The target is the ATP synthase epsilon chain from Candidatus Berkelbacteria: MLHLKLISSEKTLYDHEVYEVLLPTTSGQIAILPGHEPLITVVDTGIIIVRSQSNTRENGQDYLATTGGIAEIKDNTVRILCDSATRSEDLNELEIKKARDRALQMKKEAKDDRSQAGASSELARSLNDLKLLEMLKKHRK
The starting binder, a nanobody numbered, like the target, sequentially along the chain shown: DVQLQESGGGLVQAGGSLRLSCAASGSTSGILMRGWWRQAPGKEREFVARILIDGSTKLADSVKGRFTISIDSAENTLALQMNRLKPEDTAVYYCFAYAGKKYWGQGTQVTVSS

Here is the predicted structure of the unmutated complex.
Amino acid sequence: MLHLKLISSEKTLYDHEVYEVLLPTTSGQIAILPGHEPLITVVDTGIIIVRSQSNTRENGQDYLATTGGIAEIKDNTVRILCDSATRSEDLNELEIKKARDRALQMKKEAKDDRSQAGASSELARSLNDLKLLEMLKKHRK
Amino acid sequence: DVQLQESGGGLVQAGGSLRLSCAASGSTSGILMRGWWRQAPGKEREFVARILIDGSTKLADSVKGRFTISIDSAENTLALQMNRLKPEDTAVYYCFAYAGKKYWGQGTQVTVSS
């Protein structure tokens, strides 16, 4: 078993024993299995796939969308420091599209730099979530 | 362990520039990420910029085109060049490093007057 710890600067996002972790890297997707040699790699924007049980479709796989980070593999432990990550069960396409539409409207109505910056940040987050959701849909197929 | 010391904060007029520095000491060969976060009064701490061990950088949308992050590996010093500063950039700026653990500096105050 691997110990997967996925963190951000502020909190722990995932902390479980798992069978396999698939990481998006700049050189492509890589798989981390128990006994994997020590490795440090940059995690690219994409989908982290987590298998919590060996080879059964009914238990499914956990998917985490990330905008990047760094992964350290050592002593059967995978530590991933992410810029951001969203678990697939937390993604709601309808709510994300609503948030995008709201942010676009706020940006059109913004009168000052503070309002514009807030609306732009919300829009960027929503577009990133939608992009990752699209990537998740493609990957599952 | 890693120790982080910020410097370069201060008071500046809008449109001006500041350069923040963060010296790292201790067990620095294991640092995988360095960066800057900031916290304005009454607000949550927010991401500003970071640099990974492979040299790749990321900046928050609100500072892109104005701020540049860099590292002098010979001096073990992380820098944040801040240009065209705005009053909304006023905050305490914290140096951050990750080396198996998270390390934070004590913070340096940046104040941008209009």
Every structure and every effect on binding described here is a computed estimate, resting on how a structure prediction model judged the interface, and none has been measured.

Candidate 1 carries the substitution I53W in CDR2 of the starting design, the first reference. What happens to predicted affinity?

Result: Predicted affinity increases, so W53 is carried forward into the reference. I53 makes only slight contact with the target's I40 and I70, whereas W53 packs against I40, T41, V42 and I70. The likely reason is size: a large aromatic side chain covers more of this mostly hydrophobic patch. The binder's R45 also gains a salt bridge with the target's E10.

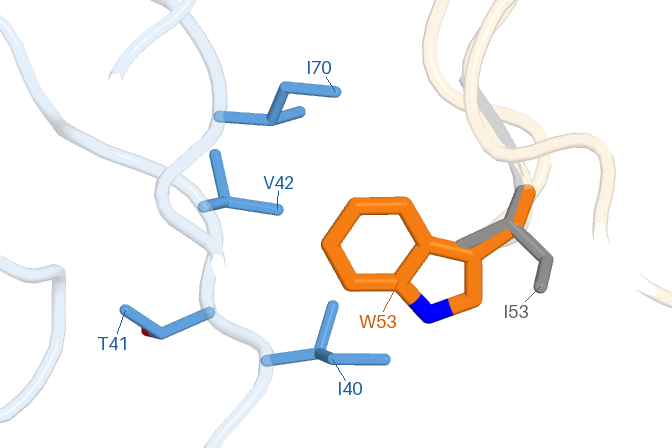
Close-up of I53W, with the old side chain gray, the new one orange and target residues I40, T41, V42 and I70 blue. These views use one predicted model apiece and draw its polar contacts as dashes; the discussion ignores those that don't recur across predictions.

Candidate 2 combines R50F and L52F in CDR2 with F96L in CDR3. Is the set favorable?

Result: It is computed to be strongly unfavorable, and the reference is unchanged. In the reference, R50 forms a salt bridge with the target's D83, L52 packs on V42 and I70, and F96 packs on S9 and L81. The model finds no reliable placement for the triple variant. Losing the positive charge opposite D83 may contribute, but the three effects cannot be separated here.

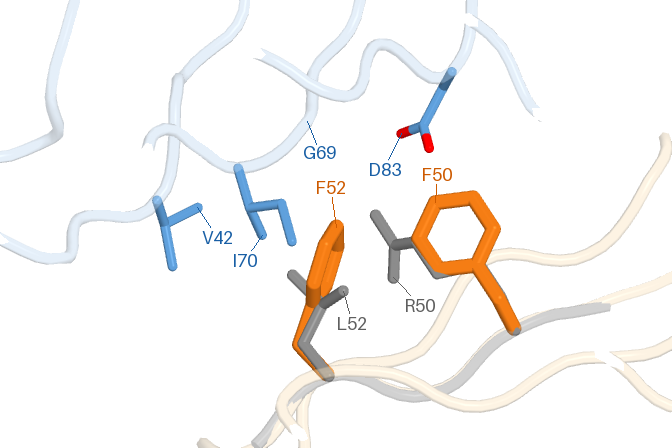
Close-up of R50F and L52F, with target residues V42, G69, I70 and D83.

Candidate 3 makes one substitution, F96Q, in CDR3. How does it compare with the reference?

Result: Predicted affinity is much lower, and F96 stays. This phenylalanine packs on the target's S9 and L81. Glutamine is polar and lacks the aromatic ring, so it probably makes a poorer partner for L81. With no dependable pose for the variant, its own contacts cannot be described.

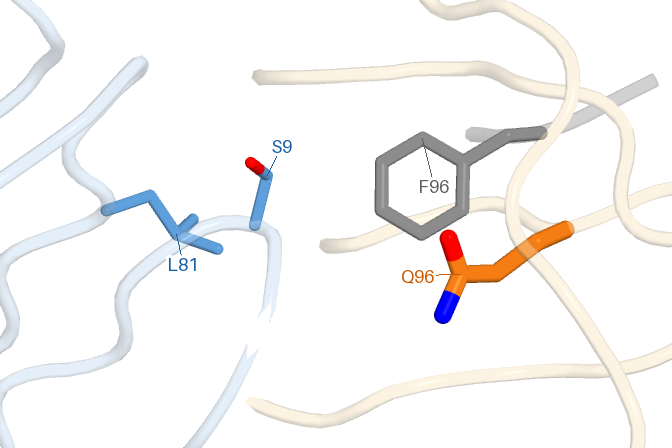
Close-up of F96Q, with target residues S9 and L81.

Candidate 4 places an acidic residue in CDR3 through Y98D. What is the predicted effect?

Result: The substitution is predicted to be highly deleterious, so the reference keeps Y98. That tyrosine packs on I7, I70 and L81, three hydrophobic target residues. Aspartate is smaller and negatively charged, which plausibly suits such surroundings badly. The modelled complex is no longer confident.

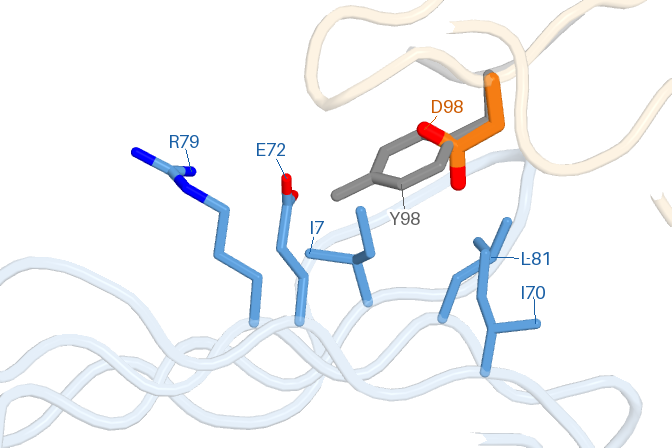
Close-up of Y98D, with target residues I7, I70, E72, R79 and L81.

Candidate 5 joins D54Y in CDR2 to Y98D and G100R in CDR3. Does predicted affinity rise or fall?

Result: It falls sharply, and none of the three is kept. D54 only grazes the target's V42, and G100 only grazes E72 and R79, while Y98 packs on I7, I70 and L81. Y98D alone is already strongly unfavorable, so its charge among hydrophobic residues could account for much of this. What D54Y and G100R would do by themselves remains unknown.

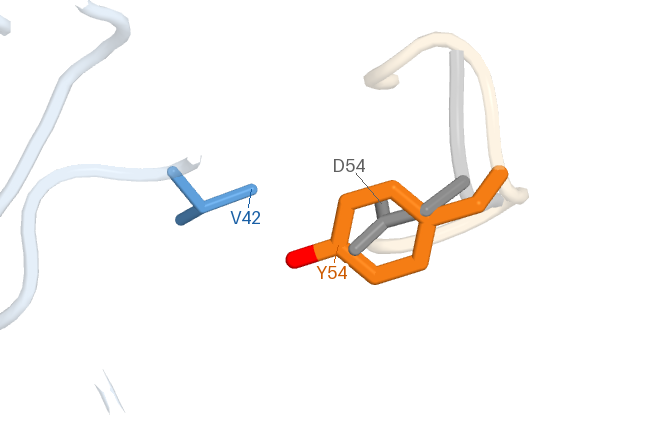
Close-up of D54Y, with target residue V42.

Candidate 6 brings together L32F in CDR1 with Y98Q and G100S in CDR3. Would this be beneficial, neutral or deleterious?

Result: Markedly deleterious, by prediction, and the reference stands. L32 packs on the target's I40 and I70, Y98 on I7, I70 and L81, and G100 makes only marginal contact with E72 and R79. Replacing an aromatic residue with polar glutamine at 98 may hurt, but the blame cannot be divided among the three, and the variant has no trustworthy pose to consult.

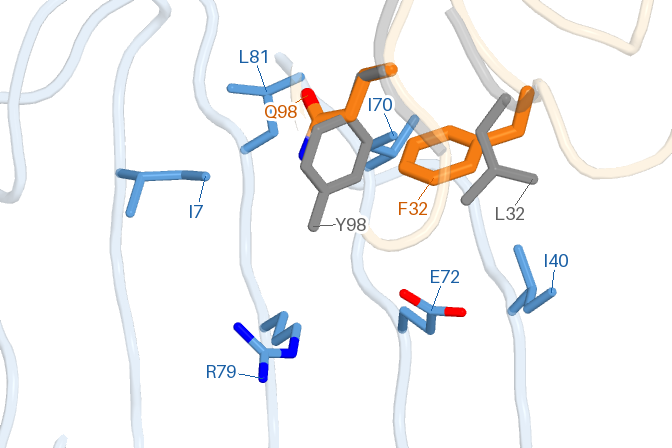
Close-up of L32F and Y98Q, with target residues I7, I40, I70, E72, R79 and L81.

Candidate 7 tests an uncharged polar residue in CDR3 with Y98N. What does the model predict?

Result: Affinity is expected to be greatly reduced, and Y98 is retained. The tyrosine's packing on I7, I70 and L81 has no confident replacement in the variant. Asparagine has no negative charge, so charge alone cannot explain the failures at this position. Its small size and polarity are the likelier problem.

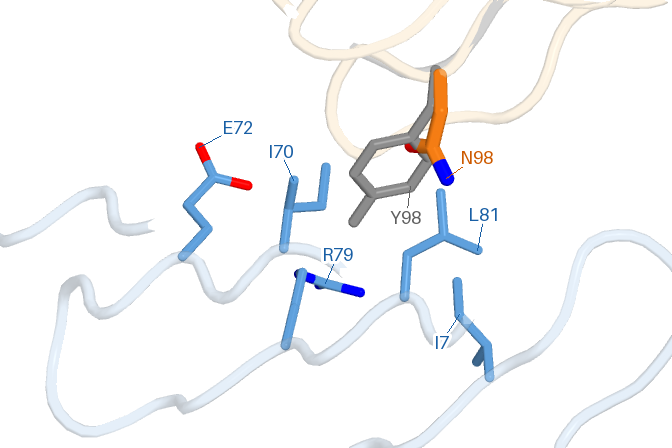
Close-up of Y98N, with target residues I7, I70, E72, R79 and L81.

Candidate 8 changes a basic CDR3 residue through K102H. How does predicted affinity respond?

Result: It decreases by a large margin, leaving K102 in the reference. The lysine side chain hydrogen-bonds to the backbone of the target's S8 and S9 and packs on I7 and S9. Histidine is shorter and often uncharged, so it may not sustain these contacts. The variant's own pose is too uncertain to show what replaces them.

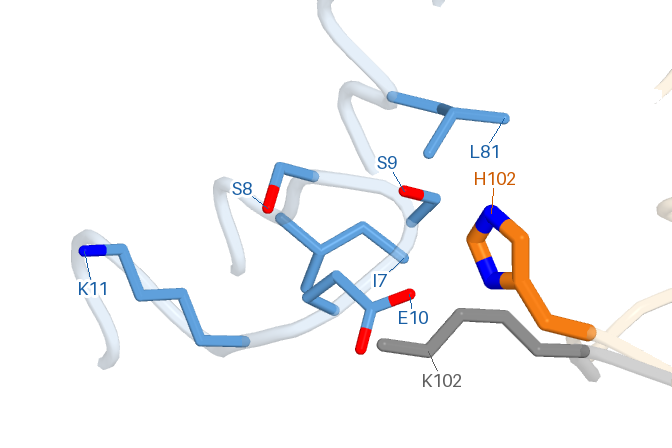
Close-up of K102H, with target residues I7, S8, S9, E10, K11 and L81.

Candidate 9 swaps one aliphatic residue for another in CDR1, L32I. Does so mild a substitution matter?

Result: Yes, predicted affinity is lower, though not drastically, and L32 remains. L32 packs on I40 and I70, while I32 packs on I70 and E72. The binder also shifts on the target: R50 loses its salt bridge with D83, and W53 loses packing on V42 and I70. Polarity is unchanged, so side-chain shape is the probable cause.

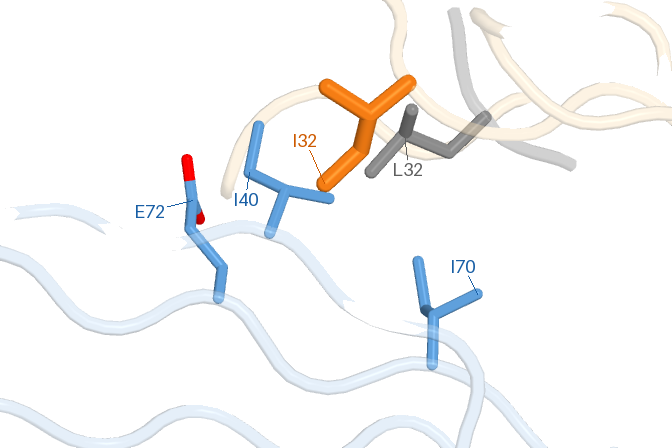
Close-up of L32I, with target residues I40, I70 and E72.

Candidate 10 puts a negative charge at the same CDR1 position, L32E. Is it favorable?

Result: It is computed to be very unfavorable, and the reference does not change. L32 sits against the hydrophobic side chains of the target's I40 and I70. A charged glutamate is likely to be a poor match there, and the target's own acidic E72 is nearby. No confident pose emerges.

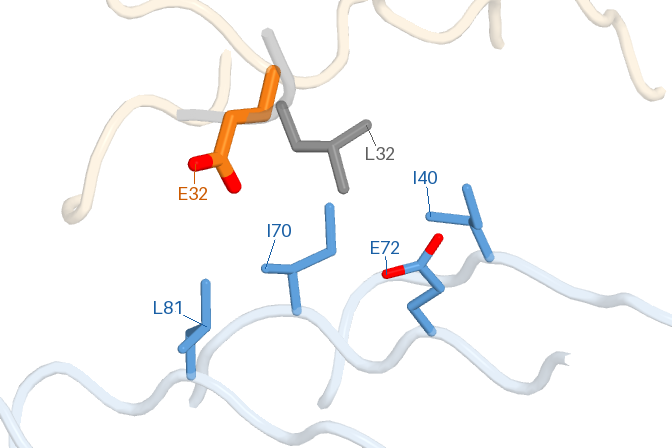
Close-up of L32E, with target residues I40, I70, E72 and L81.

Candidate 11 keeps the positive charge at CDR3 position 102 but changes its carrier, K102R. What follows?

Result: Predicted affinity is higher, and R102 joins W53 in the reference. Both residues pack on I7 and S9, and both hydrogen-bond through their side chains to the backbone of S8 and S9. Arginine adds a hydrogen bond to the backbone of K11, probably because its larger head group can form more of them. The binder's K58 loses some packing on D83, apparently a tolerable cost.

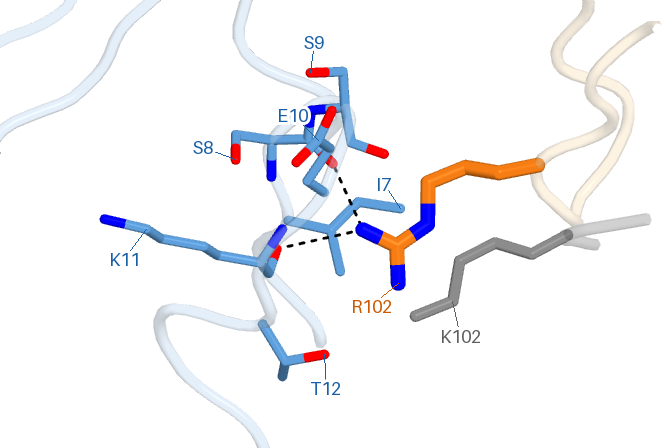
Close-up of K102R, with target residues I7, S8, S9, E10, K11 and T12.

Candidate 12 returns to L32I, now in a reference containing R102. Does the new background alter the answer?

Result: The substitution is again predicted to be deleterious, this time by a wide margin, so L32 stays. I32 still packs on I70 but loses I40. Its different branching may fit less well, although one lost contact seems a thin explanation for so large a drop.

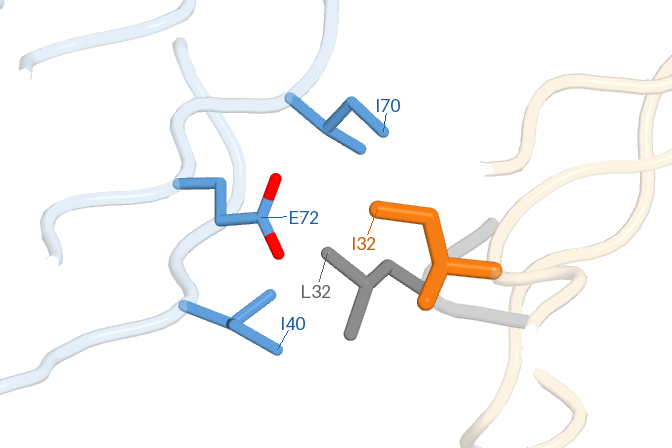
Close-up of L32I in the reference with R102, with target residues I40, I70 and E72.

Candidate 13 introduces an aromatic residue in CDR1 with L32Y. What is its expected effect?

Result: It is expected to reduce affinity severely, and it is not adopted. L32 packs on I40 and I70; tyrosine is bulkier and carries a polar hydroxyl, either of which may be unwelcome. The variant yields no confident pose, so the contacts cannot decide between them.

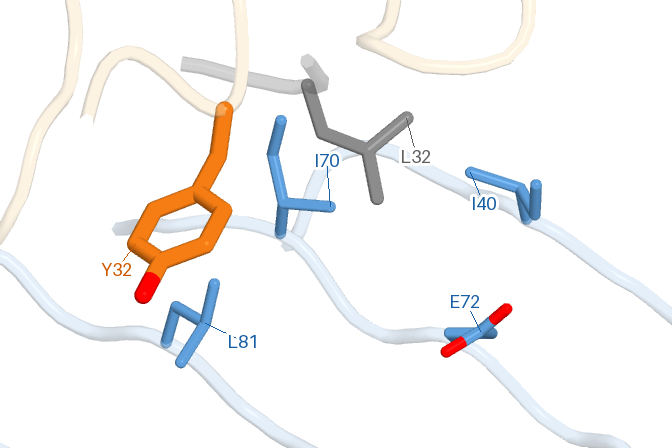
Close-up of L32Y, with target residues I40, I70, E72 and L81.

Candidate 14 combines M33Y in CDR1 with W53Y and K58R in CDR2. How does the trio compare with the reference?

Result: Predicted affinity is far higher, and all three are carried forward alongside R102. Y33 keeps the packing on I70 and L81 and adds packing and a hydrogen bond to D83. Y53 gives up T41 but gains a side-chain hydrogen bond to the backbone of I40. R58 keeps its hydrogen bonds to T67 and its salt bridge with D83, adding packing on T67, despite lying near the like-charged K131. More polar and charged contact around D83 may drive the gain, but the shares of the three are unresolved.

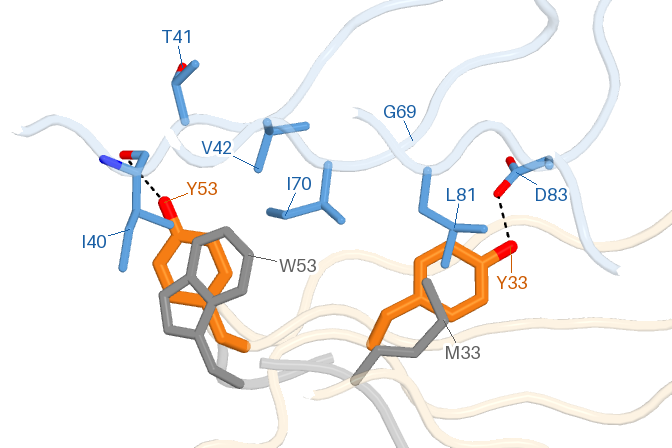
Close-up of M33Y and W53Y, with target residues I40, T41, V42, G69, I70, L81 and D83.

Candidate 15 applies Y33M, R58K and R102K together, restoring the starting residues at these positions while keeping Y53. What does the model say?

Result: Predicted affinity drops steeply, and the reference keeps Y33, R58 and R102. M33 loses the hydrogen bond to D83, K58 no longer packs on T67, and K102 lacks the bond to the backbone of K11. Y53, though unchanged, loses its hydrogen bond to I40. The loss of hydrogen bonding is a plausible cause, but it cannot be assigned to one substitution.

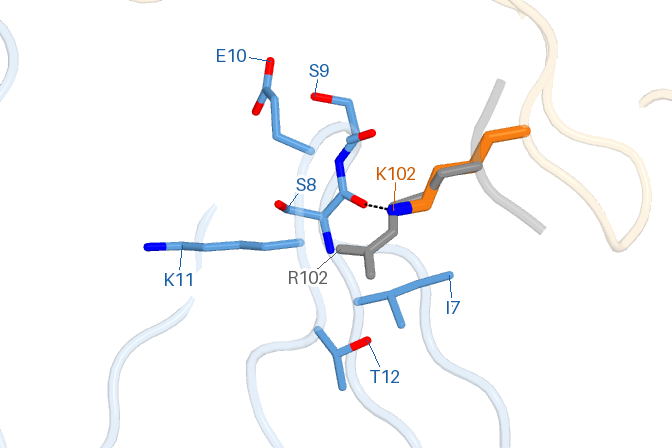
Close-up of R102K, with target residues I7, S8, S9, E10, K11 and T12.

Candidate 16 tries the largest aromatic side chain in CDR1, L32W. Does added bulk help?

Result: No; the model computes it to be strongly unfavorable, and L32 is kept. Locally, W32 retains I40 and I70 and even adds E72. Elsewhere, the binder's framework residues A40, P41 and K43 lose packing on the target's A117, R114 and G118. Tryptophan's bulk may disturb the wider fit, though the local contacts alone do not explain the result.

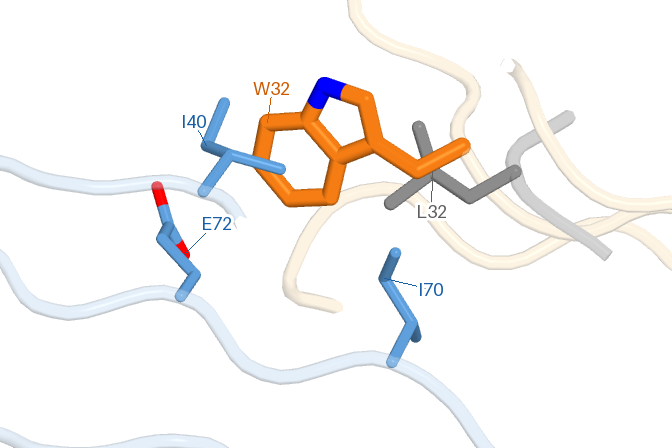
Close-up of L32W, with target residues I40, I70 and E72.

Candidate 17 substitutes a polar ring for an aliphatic side chain in CDR2, L52H. What is the predicted outcome?

Result: A large decrease in affinity is predicted, so L52 remains. In the reference it packs on the target's V42. Histidine is more polar and probably suits this hydrophobic neighbor less well. The variant has no confident pose.

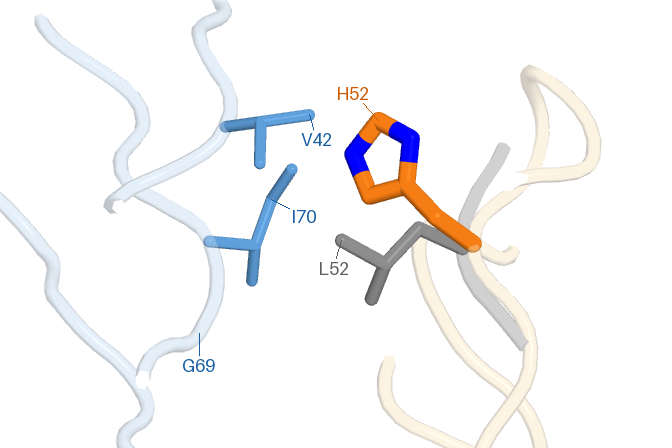
Close-up of L52H, with target residues V42, G69 and I70.

The best design overall is therefore candidate 14, which differs from the start by M33Y, I53Y, K58R and K102R and has a far higher predicted affinity: DVQLQESGGGLVQAGGSLRLSCAASGSTSGILYRGWWRQAPGKEREFVARILYDGSTRLADSVKGRFTISIDSAENTLALQMNRLKPEDTAVYYCFAYAGKRYWGQGTQVTVSS

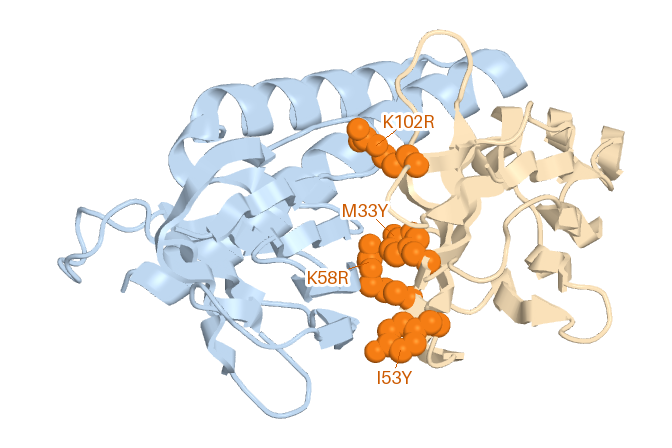
The whole final complex, with the target pale blue, the binder pale orange and the side chains that differ from the start shown as orange spheres.

What, then, does this target want from a binder? The predictions favor a hydrophobic center flanked by positive charge. Position 32 needs leucine: isoleucine, glutamate, tyrosine and tryptophan each score worse alone, and phenylalanine was tried only in a losing set. Position 98 favors tyrosine against I7, I70 and L81, with aspartate and asparagine both strongly unfavorable. F96 and L52 should stay hydrophobic, since glutamine and histidine, respectively, are costly there.

At position 102, arginine is predicted to beat lysine, and lysine to beat histidine, beside the backbone of S8, S9 and K11. Position 53 favors a large aromatic: tryptophan improves on isoleucine, while tyrosine succeeds only as part of a set. Around D83, the best design uses Y33, R50 and R58, but the separate value of each is unproven. Framework salt bridges, such as K43 with E122 and E44 with R125, complete the modelled interface and are untested.

The main things to avoid are acidic or small polar side chains in the hydrophobic center, and extra bulk at position 32. Substitutions at D54 and G100 remain open questions, having appeared only in combinations.